The target was the bacterial large ribosomal subunit protein uL22.

Target sequence: MEARAVKKYIKSSPRKMRLVVDLIRNKRVDEAIAILKFSKRKTSKVIENTLLSAYSNLINKLDTGRIAQNEVLIKEAFVDGGPVLKRLLPAPQGRAFRIRKRTSHLTLVVETLMNEEEQAPTSPATGGEVTADEENETKN

Starting antibody Fv, numbered sequentially along each chain: VH: QVQLVQSGAEVKKPGASVKVSCKAFGYNFTYDDLHWVRQAPGQGLEWVGWIMPYLGFTRYAQKFQGRVTMTRDTSISTAYMELSRLRSDDTAVYYCARKSYSDSLYGLDYWGQGTMVTVSS VL: DIQMTQSPSSVSASVGDRVTIACQASQSIRNYLNWYQQRPGKAPQLLIYKANNLHSGVPSRFSGSGSGTDFTLTINSLQPEDFATYYCQQDVSDPFTFGGGTKLEIK

Here is the predicted structure of the unmutated complex.
């Protein structure tokens, strides 16, 4: 079971976003939230909010209404380039000139960790030896 | 090739502090966490804590809260563990180990050679 | 905290034998269980991650199985270099606790 959240048009470059996003990929949601709060960066707050949205989306799919954050893994975390925003600044001669601001799109995918599926029941070995060695033949 | 090289053995008196270093080679120091694990003579492995080098974010086992500080210097790819108010039962080999998160969860895939810290009168 | 219990604490075996080492978690850790080998006087080395994945360079005679709370390390056809201490570790949440270890000794 997985869920996603996308935040588009973030006023931060993809490079700046990836510096933080790469730190949380493959972490549990509770660990990632702690990391993001520790950093206290503006981009970290946006990432945190998007992560909480993905987590809430997962809860809504489960009908149980609850899963602990440490039972949810950040499966995918990536940043795409968004449109370049153009801004006009006044110049001394009454002409404006343009500046360009990069934007980003953030995608976070979270999933519940699969608990177990039916494993072949191997009796828990106590470290004893196993004696079956019947294919021992000396051939070239 | 990934390699972790630790500082040399230390002999300390009770009440002192020790600072062990761990220098990383062969990978981007900021992408993976560094864990610290200790082993008393003849005993098993005991997890001490971890640091994320990029941010300096740390987590410590509760047993060590208030006595351990983990830091790093990213400019020289080096992590540090400082343990204060040393007791005789802190005598152990202290290891640093890398945990990779980049492609998969690999556990502690590369270990330093260990640093013996002896606490005696 | 998740507690990890290994059994037995030691095992005696001969070269060529098959050995099985058990590890139990105090609560479900799914498949987030690692195995390490430690030869005397050396740092531990990763053998298996996520219960059943061999780390790079680990011989195929090593295998892992299990999920949830019960896990097994199996060594087929023991070699002289396999006489060491083996540790399991849960990789779900801090503190990332280890089992007490299993010493594999030559008979």
């Amino acid at each position: 079971m997985e869920a996603r959240a996308v935040k588009k048009y973030i006023k931060s470059s993809p490079r700046k976003m990836r510096l933080v996003v790469d730190l949380i990929r493959n972490k549990r949601v509770d660990e990632a939230i702690a990391i993001l709060k520790f950093s206290k960066r503006k981009t970290s707050k946006v990432i945190e909010n998007t992560l909480l949205s993905a987590y809430s989306n997962l809860i809504n799919k489960l009908d149980t209404g609850r899963i602990a954050q440490n039972e949810v893994l950040i499966k995918e975390a990536f940043v795409d380039g968004g449109p370049v925003l153009k801004r006009l600044l006044p110049a001394p001669q009454g002409r404006a000139f343009r500046i360009r601001k990069r934007t980003s799109h953030l995608t976070l995918v979270v999933e519940t960790l699969m608990n177990e599926e039916e494993q072949a029941p191997t009796s828990p070995a106590t470290g004893g030896e196993v004696t079956a060695d019947e294919e021992n033949e000396t051939k070239n | 090739q990934v390699q972790l090289v630790q500082s040399g053995a230390e002999v300390k008196k009770p009440g002192a502090s020790v600072k062990v270093s761990c220098k990383a080679f062969g990978y981007n120091f900021t992408y993976d966490d560094l864990h610290w694990v200790r082993q008393a003579p003849g005993q098993g492995l005991e997890w001490v804590g971890w640091i994320m080098p990029y941010l300096g974010f740390t987590r410590y086992a509760q047993k060590f809260q208030g006595r351990v500080t983990m830091t790093r210097d990213t400019s020289i790819s080096t992590a540090y563990m400082e343990l204060s108010r040393l007791r005789s039962d802190d005598t152990a080999v202290y290891y640093c180990a890398r945990k990779s998160y980049s492609d998969s969860l690999y556990g502690l895939d590369y270990w330093g050679q260990g640093t013996m810290v002896t606490v005696s009168s | 905290d998740i507690q990890m219990t290994q059994s037995p604490s030691s095992v005696s075996a001969s070269v060529g034998d098959r050995v099985t080492i058990a590890c139990q978690a105090s609560q479900s850790i799914r498949n987030y269980l690692n195995w390490y080998q430690q030869r005397p006087g050396k740092a531990p080395q990763l053998l298996i991650y996520k219960a059943n994945n061999l780390h790079s360079g680990v011989p195929s005679r090593f295998s892992g199985s299990g999920s949830g709370t019960d896990f097994t390390l199996t060594i087929n056809s023991l070699q002289p270099e396999d006489f060491a201490t083996y540790y399991c570790q849960q990789d779900v949440s801090d503190p990332f606790t280890f089992g007490g270890g299993t010493k594999l000794e030559i008979k």

All structures and effects on binding were computed rather than measured, and may be mistaken.

The first step, VH Y31R in CDR-H1, was computed to be favorable. Neither tyrosine nor arginine held a steady contact with the target, so the contacts did not explain the gain, although the binding pose moved. This variant replaced the starting design as the reference.

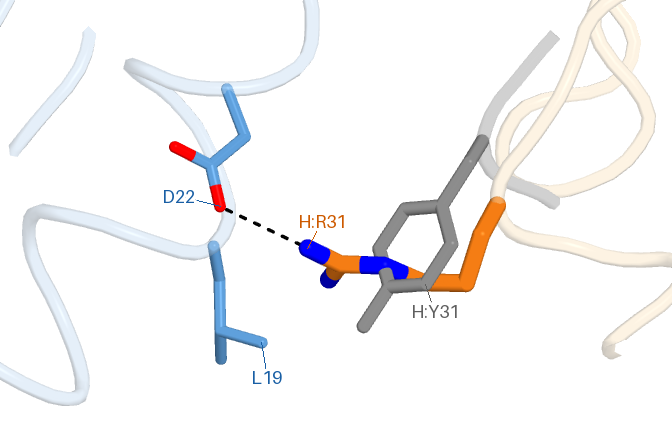
VH Y31R with target Leu19 and Asp22, showing the old side chain in gray, the new one in orange and target residues in blue. In every panel, a dashed line is a polar contact in that particular model; only those that persist from model to model count as bonds in the text.

VL R30F, in CDR-L1, was computed to be strongly unfavorable. The arginine had formed a salt bridge with target Glu111, hydrogen-bonded to the backbone of Thr112 and rested against Leu113. Phenylalanine could supply neither polar interaction, which may explain why no reliable complex was predicted. The reference kept VL Arg30.

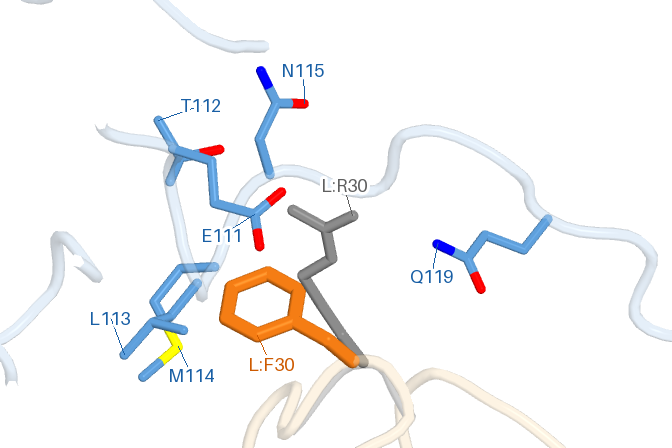
VL R30F overlaid on the reference pose, with target Glu111, Thr112 and Leu113.

Nearby, VL Y32R carried a large computed penalty and was dropped. The tyrosine had lain against target Leu73 and Leu113, whereas the arginine variant had no well-defined placement. A flexible, charged side chain was probably a poor partner for these leucines.

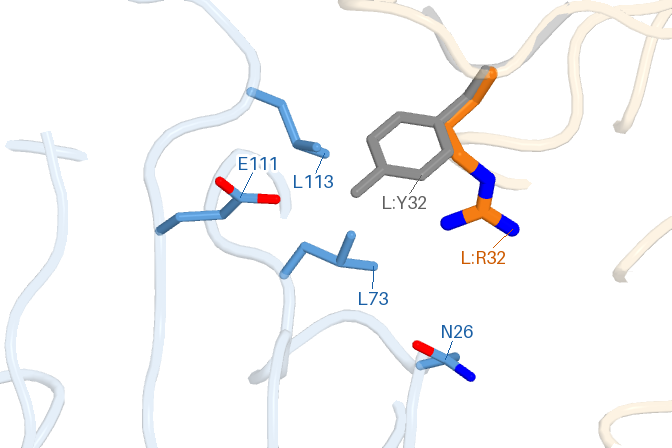
VL Y32R overlaid on the reference pose, with target Leu73 and Leu113.

In CDR-H2, the mutation VH L55N was computed to be highly unfavorable. Leucine had nestled against target Leu23, Phe38 and Ser39; with asparagine, the binding mode became uncertain. The side chains are similar in size, so polarity on a largely nonpolar patch was the likelier cause. Leucine stayed.

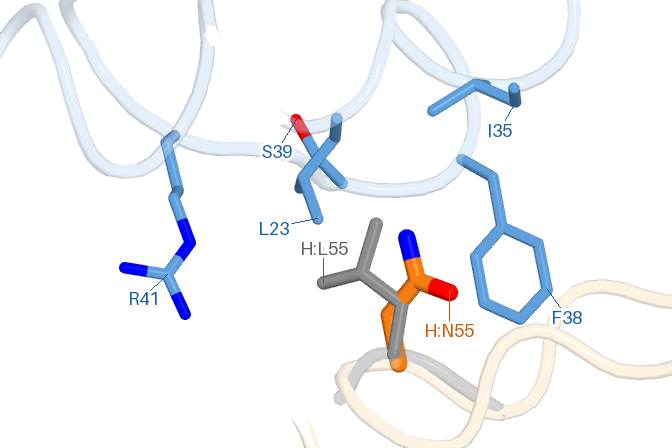
VH L55N overlaid on the reference pose, with target Leu23, Phe38 and Ser39.

At the same position, VH L55D also came out as strongly unfavorable in the computation and was discarded. No dependable pose emerged. Aspartate would have had to shed water to take the leucine's place beside target Leu23 and Phe38, presumably a costly exchange for a charged group.

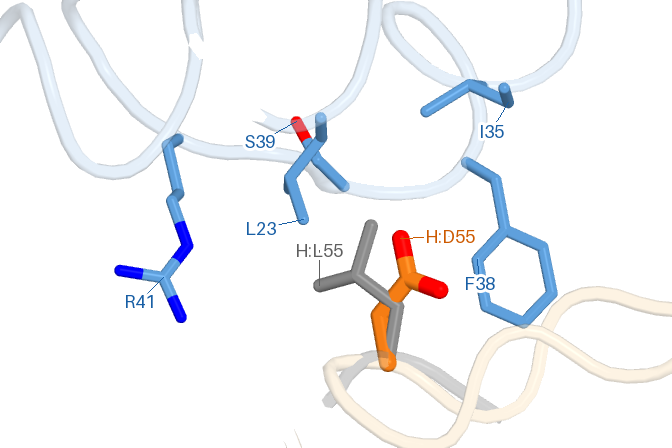
VH L55D overlaid on the reference pose, with target Leu23, Phe38 and Ser39.

The next step combined VH Y106W with VL Y32F and was computed to be favorable. In CDR-H3, tryptophan reached target Asn26, where tyrosine had made no lasting contact. VL Phe32 preserved the packing against target Leu73 and Leu113, suggesting that the ring sufficed there without its hydroxyl. The pose also changed, and neither mutation could be credited alone. Both entered the reference.

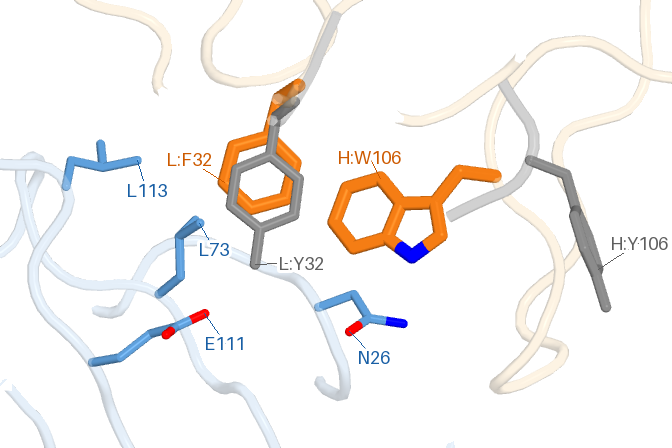
VH Y106W and VL Y32F with target Asn26, Leu73 and Leu113.

VH L55I was computed to be essentially neutral. Despite a shift in pose, isoleucine met target Leu23, Phe38 and Ser39 just as leucine had. Set beside asparagine and aspartate, this suggested that an aliphatic side chain mattered more than its exact branching. The reference retained leucine.

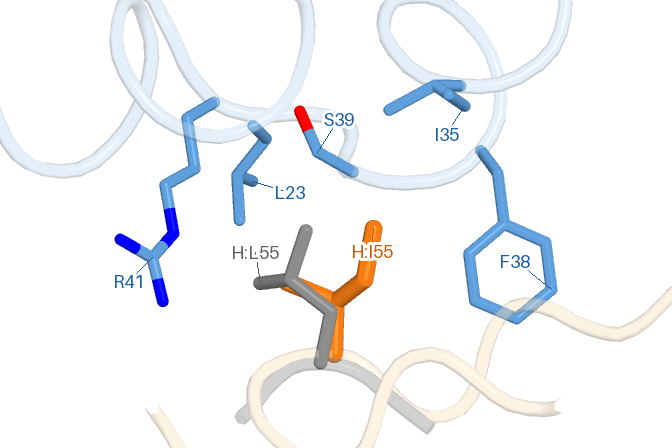
VH L55I with target Leu23, Phe38 and Ser39, the reference binder overlaid on the new pose.

For VH F57L, the computed effect was markedly unfavorable. Phenylalanine had covered Ala34, Ile35 and Phe38 on a target helix, and the leucine variant could not be placed with confidence. Hydrophobicity alone was apparently insufficient, perhaps because this surface needed a broad, flat ring. The mutation was not kept.

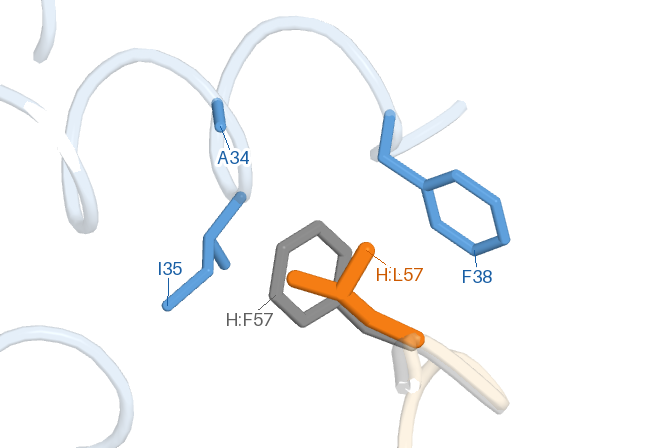
VH F57L overlaid on the reference pose, with target Ala34, Ile35 and Phe38.

In CDR-L3, VL S93I was computed to be favorable and joined the reference. Serine had touched target Arg28. In an adjusted pose, isoleucine kept that contact and also reached target Leu113. The larger nonpolar side chain plausibly helped by extending the packing around a leucine already engaged by VL Arg30 and Phe32.

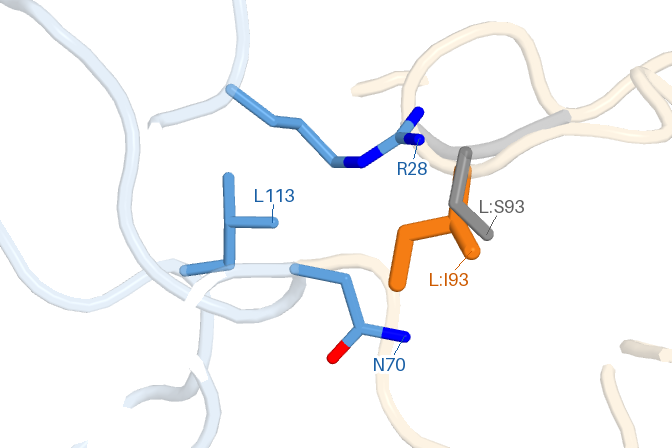
VL S93I with target Arg28, Asn70 and Leu113, the previous binder overlaid on the new pose.

Together, VH M52W and VH F57E were computed to be very unfavorable, leaving the reference unchanged. Methionine had contacted target Leu23 and Ile35, and phenylalanine the adjoining helical surface. The variant gave no trustworthy pose. Crowding by tryptophan or a glutamate charge on nonpolar surface could have been responsible, but the step did not separate them.

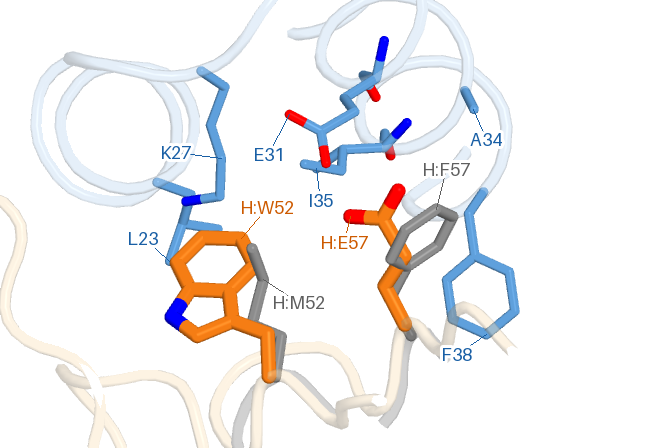
VH M52W and F57E overlaid on the reference pose, with target Leu23, Ala34, Ile35 and Phe38.

VH L55D was then tried on the updated reference and was again computed to be strongly unfavorable. The leucine's packing against target Leu23, Phe38 and Ser39 gave way to an unresolved binding mode. Gains elsewhere had evidently not made a charge tolerable here, and leucine remained.

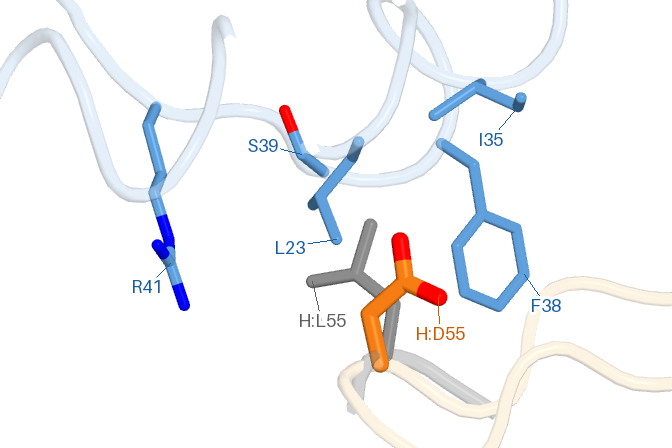
VH L55D overlaid on the updated reference pose, with target Leu23, Phe38 and Ser39.

A step pairing the reversion VH W106Y with VL V92Y was computed to be unfavorable by a wide margin. The reversion gave up the contact with target Asn26. VL Tyr92 kept the valine's backbone hydrogen bond to target Arg28 and its packing against Leu113, but the pose moved: VL Ile93 parted from target Leu113, and VL Asp94 lost its salt bridge to target Arg28. The bulkier residue may have displaced CDR-L3, although neither mutation was tested alone. Both were set aside.

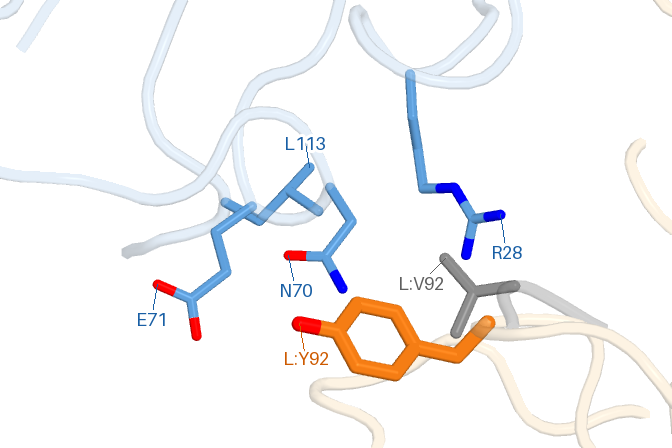
VL V92Y with target Arg28, Asn70, Glu71 and Leu113, the reference binder overlaid on the new pose.

Back in CDR-H2, the combination of VH L55F and VH F57H was computed to be severely unfavorable. In the reference, VH Leu55 sat against target Leu23, Phe38 and Ser39, and VH Phe57 against target Ala34, Ile35 and Phe38; the variant had no clear position on the target. A ring at VH 55 may have been too bulky, or histidine at VH 57 too small and polar, but their effects could not be told apart. Neither was carried forward.

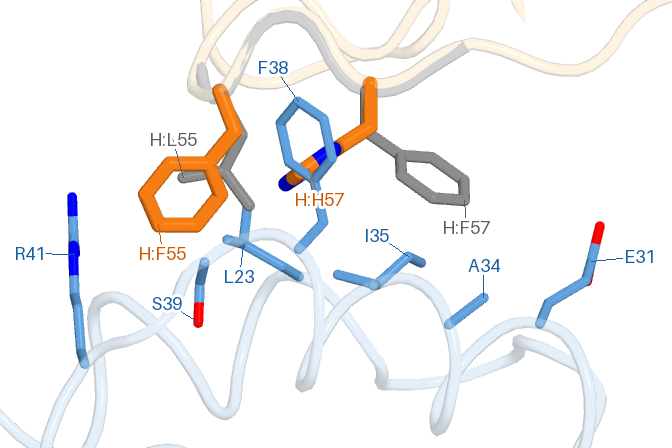
VH L55F and F57H overlaid on the reference pose, with target Leu23, Ala34, Ile35, Phe38 and Ser39.

VH W50L was computed to be unfavorable. Tryptophan had lain against target Lys27 and Glu31, while leucine made no persistent contact, probably because it was too small to span the gap. The reference kept tryptophan.

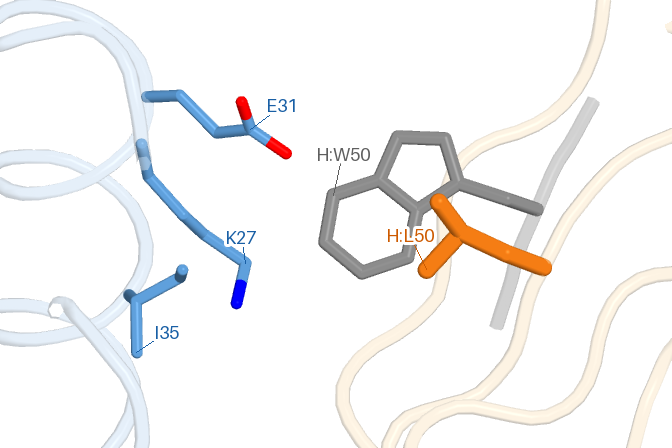
VH W50L with target Lys27, Glu31 and Ile35.

The best design overall carried VH Y31R, VH Y106W, VL Y32F and VL S93I. It was computed to be far more favorable than the start, with a confidently predicted interface.

Final sequence: VH: QVQLVQSGAEVKKPGASVKVSCKAFGYNFTRDDLHWVRQAPGQGLEWVGWIMPYLGFTRYAQKFQGRVTMTRDTSISTAYMELSRLRSDDTAVYYCARKSYSDSLWGLDYWGQGTMVTVSS VL: DIQMTQSPSSVSASVGDRVTIACQASQSIRNFLNWYQQRPGKAPQLLIYKANNLHSGVPSRFSGSGSGTDFTLTINSLQPEDFATYYCQQDVIDPFTFGGGTKLEIK

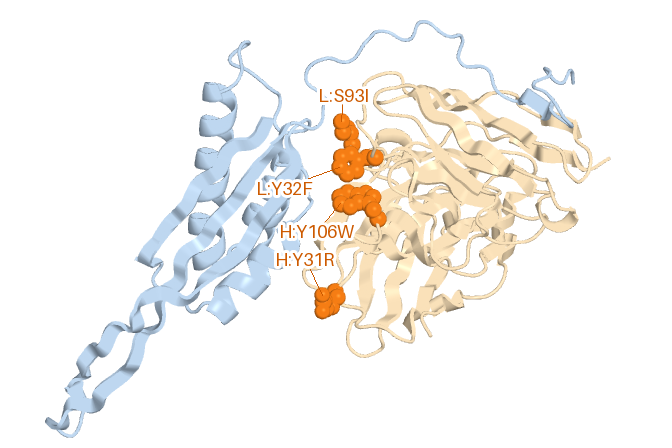
The whole final complex, with the target in pale blue, the binder in pale orange and side chains that differ from the start as orange spheres.

Taken together, the predictions favored a nonpolar CDR-H2 face against target Leu23, Ala34, Ile35 and Phe38. That face comprised VH Met52, leucine or isoleucine at VH 55, and phenylalanine at VH 57. Beside it, VH Trp50, Tyr101 and Trp106 supplied large rings around target Asn26 and Lys27, while VH Asp33 paired with that lysine. VH Asp33 and Tyr101 were never varied, and VH Arg31 was favored without an evident contact.

On VL, the predictions favored surrounding target Leu113 with an aromatic ring at position 32, Val92 and Ile93. Salt bridges flanked this cluster, from VL Arg30 to target Glu111 and from VL Asp94 to target Arg28. The VL framework also met the target between Ala125 and Thr131 in the final model, though no step tested those contacts. The changes to avoid, by these predictions, were polar or acidic residues at VH 55, leucine in place of the rings at VH 50 or 57, loss of the arginine at VL 30, and a positive charge at VL 32. Bulky rings at VH 52, VH 55 and VL 92, and glutamate or histidine at VH 57, were also suspect, but were tried only alongside other mutations.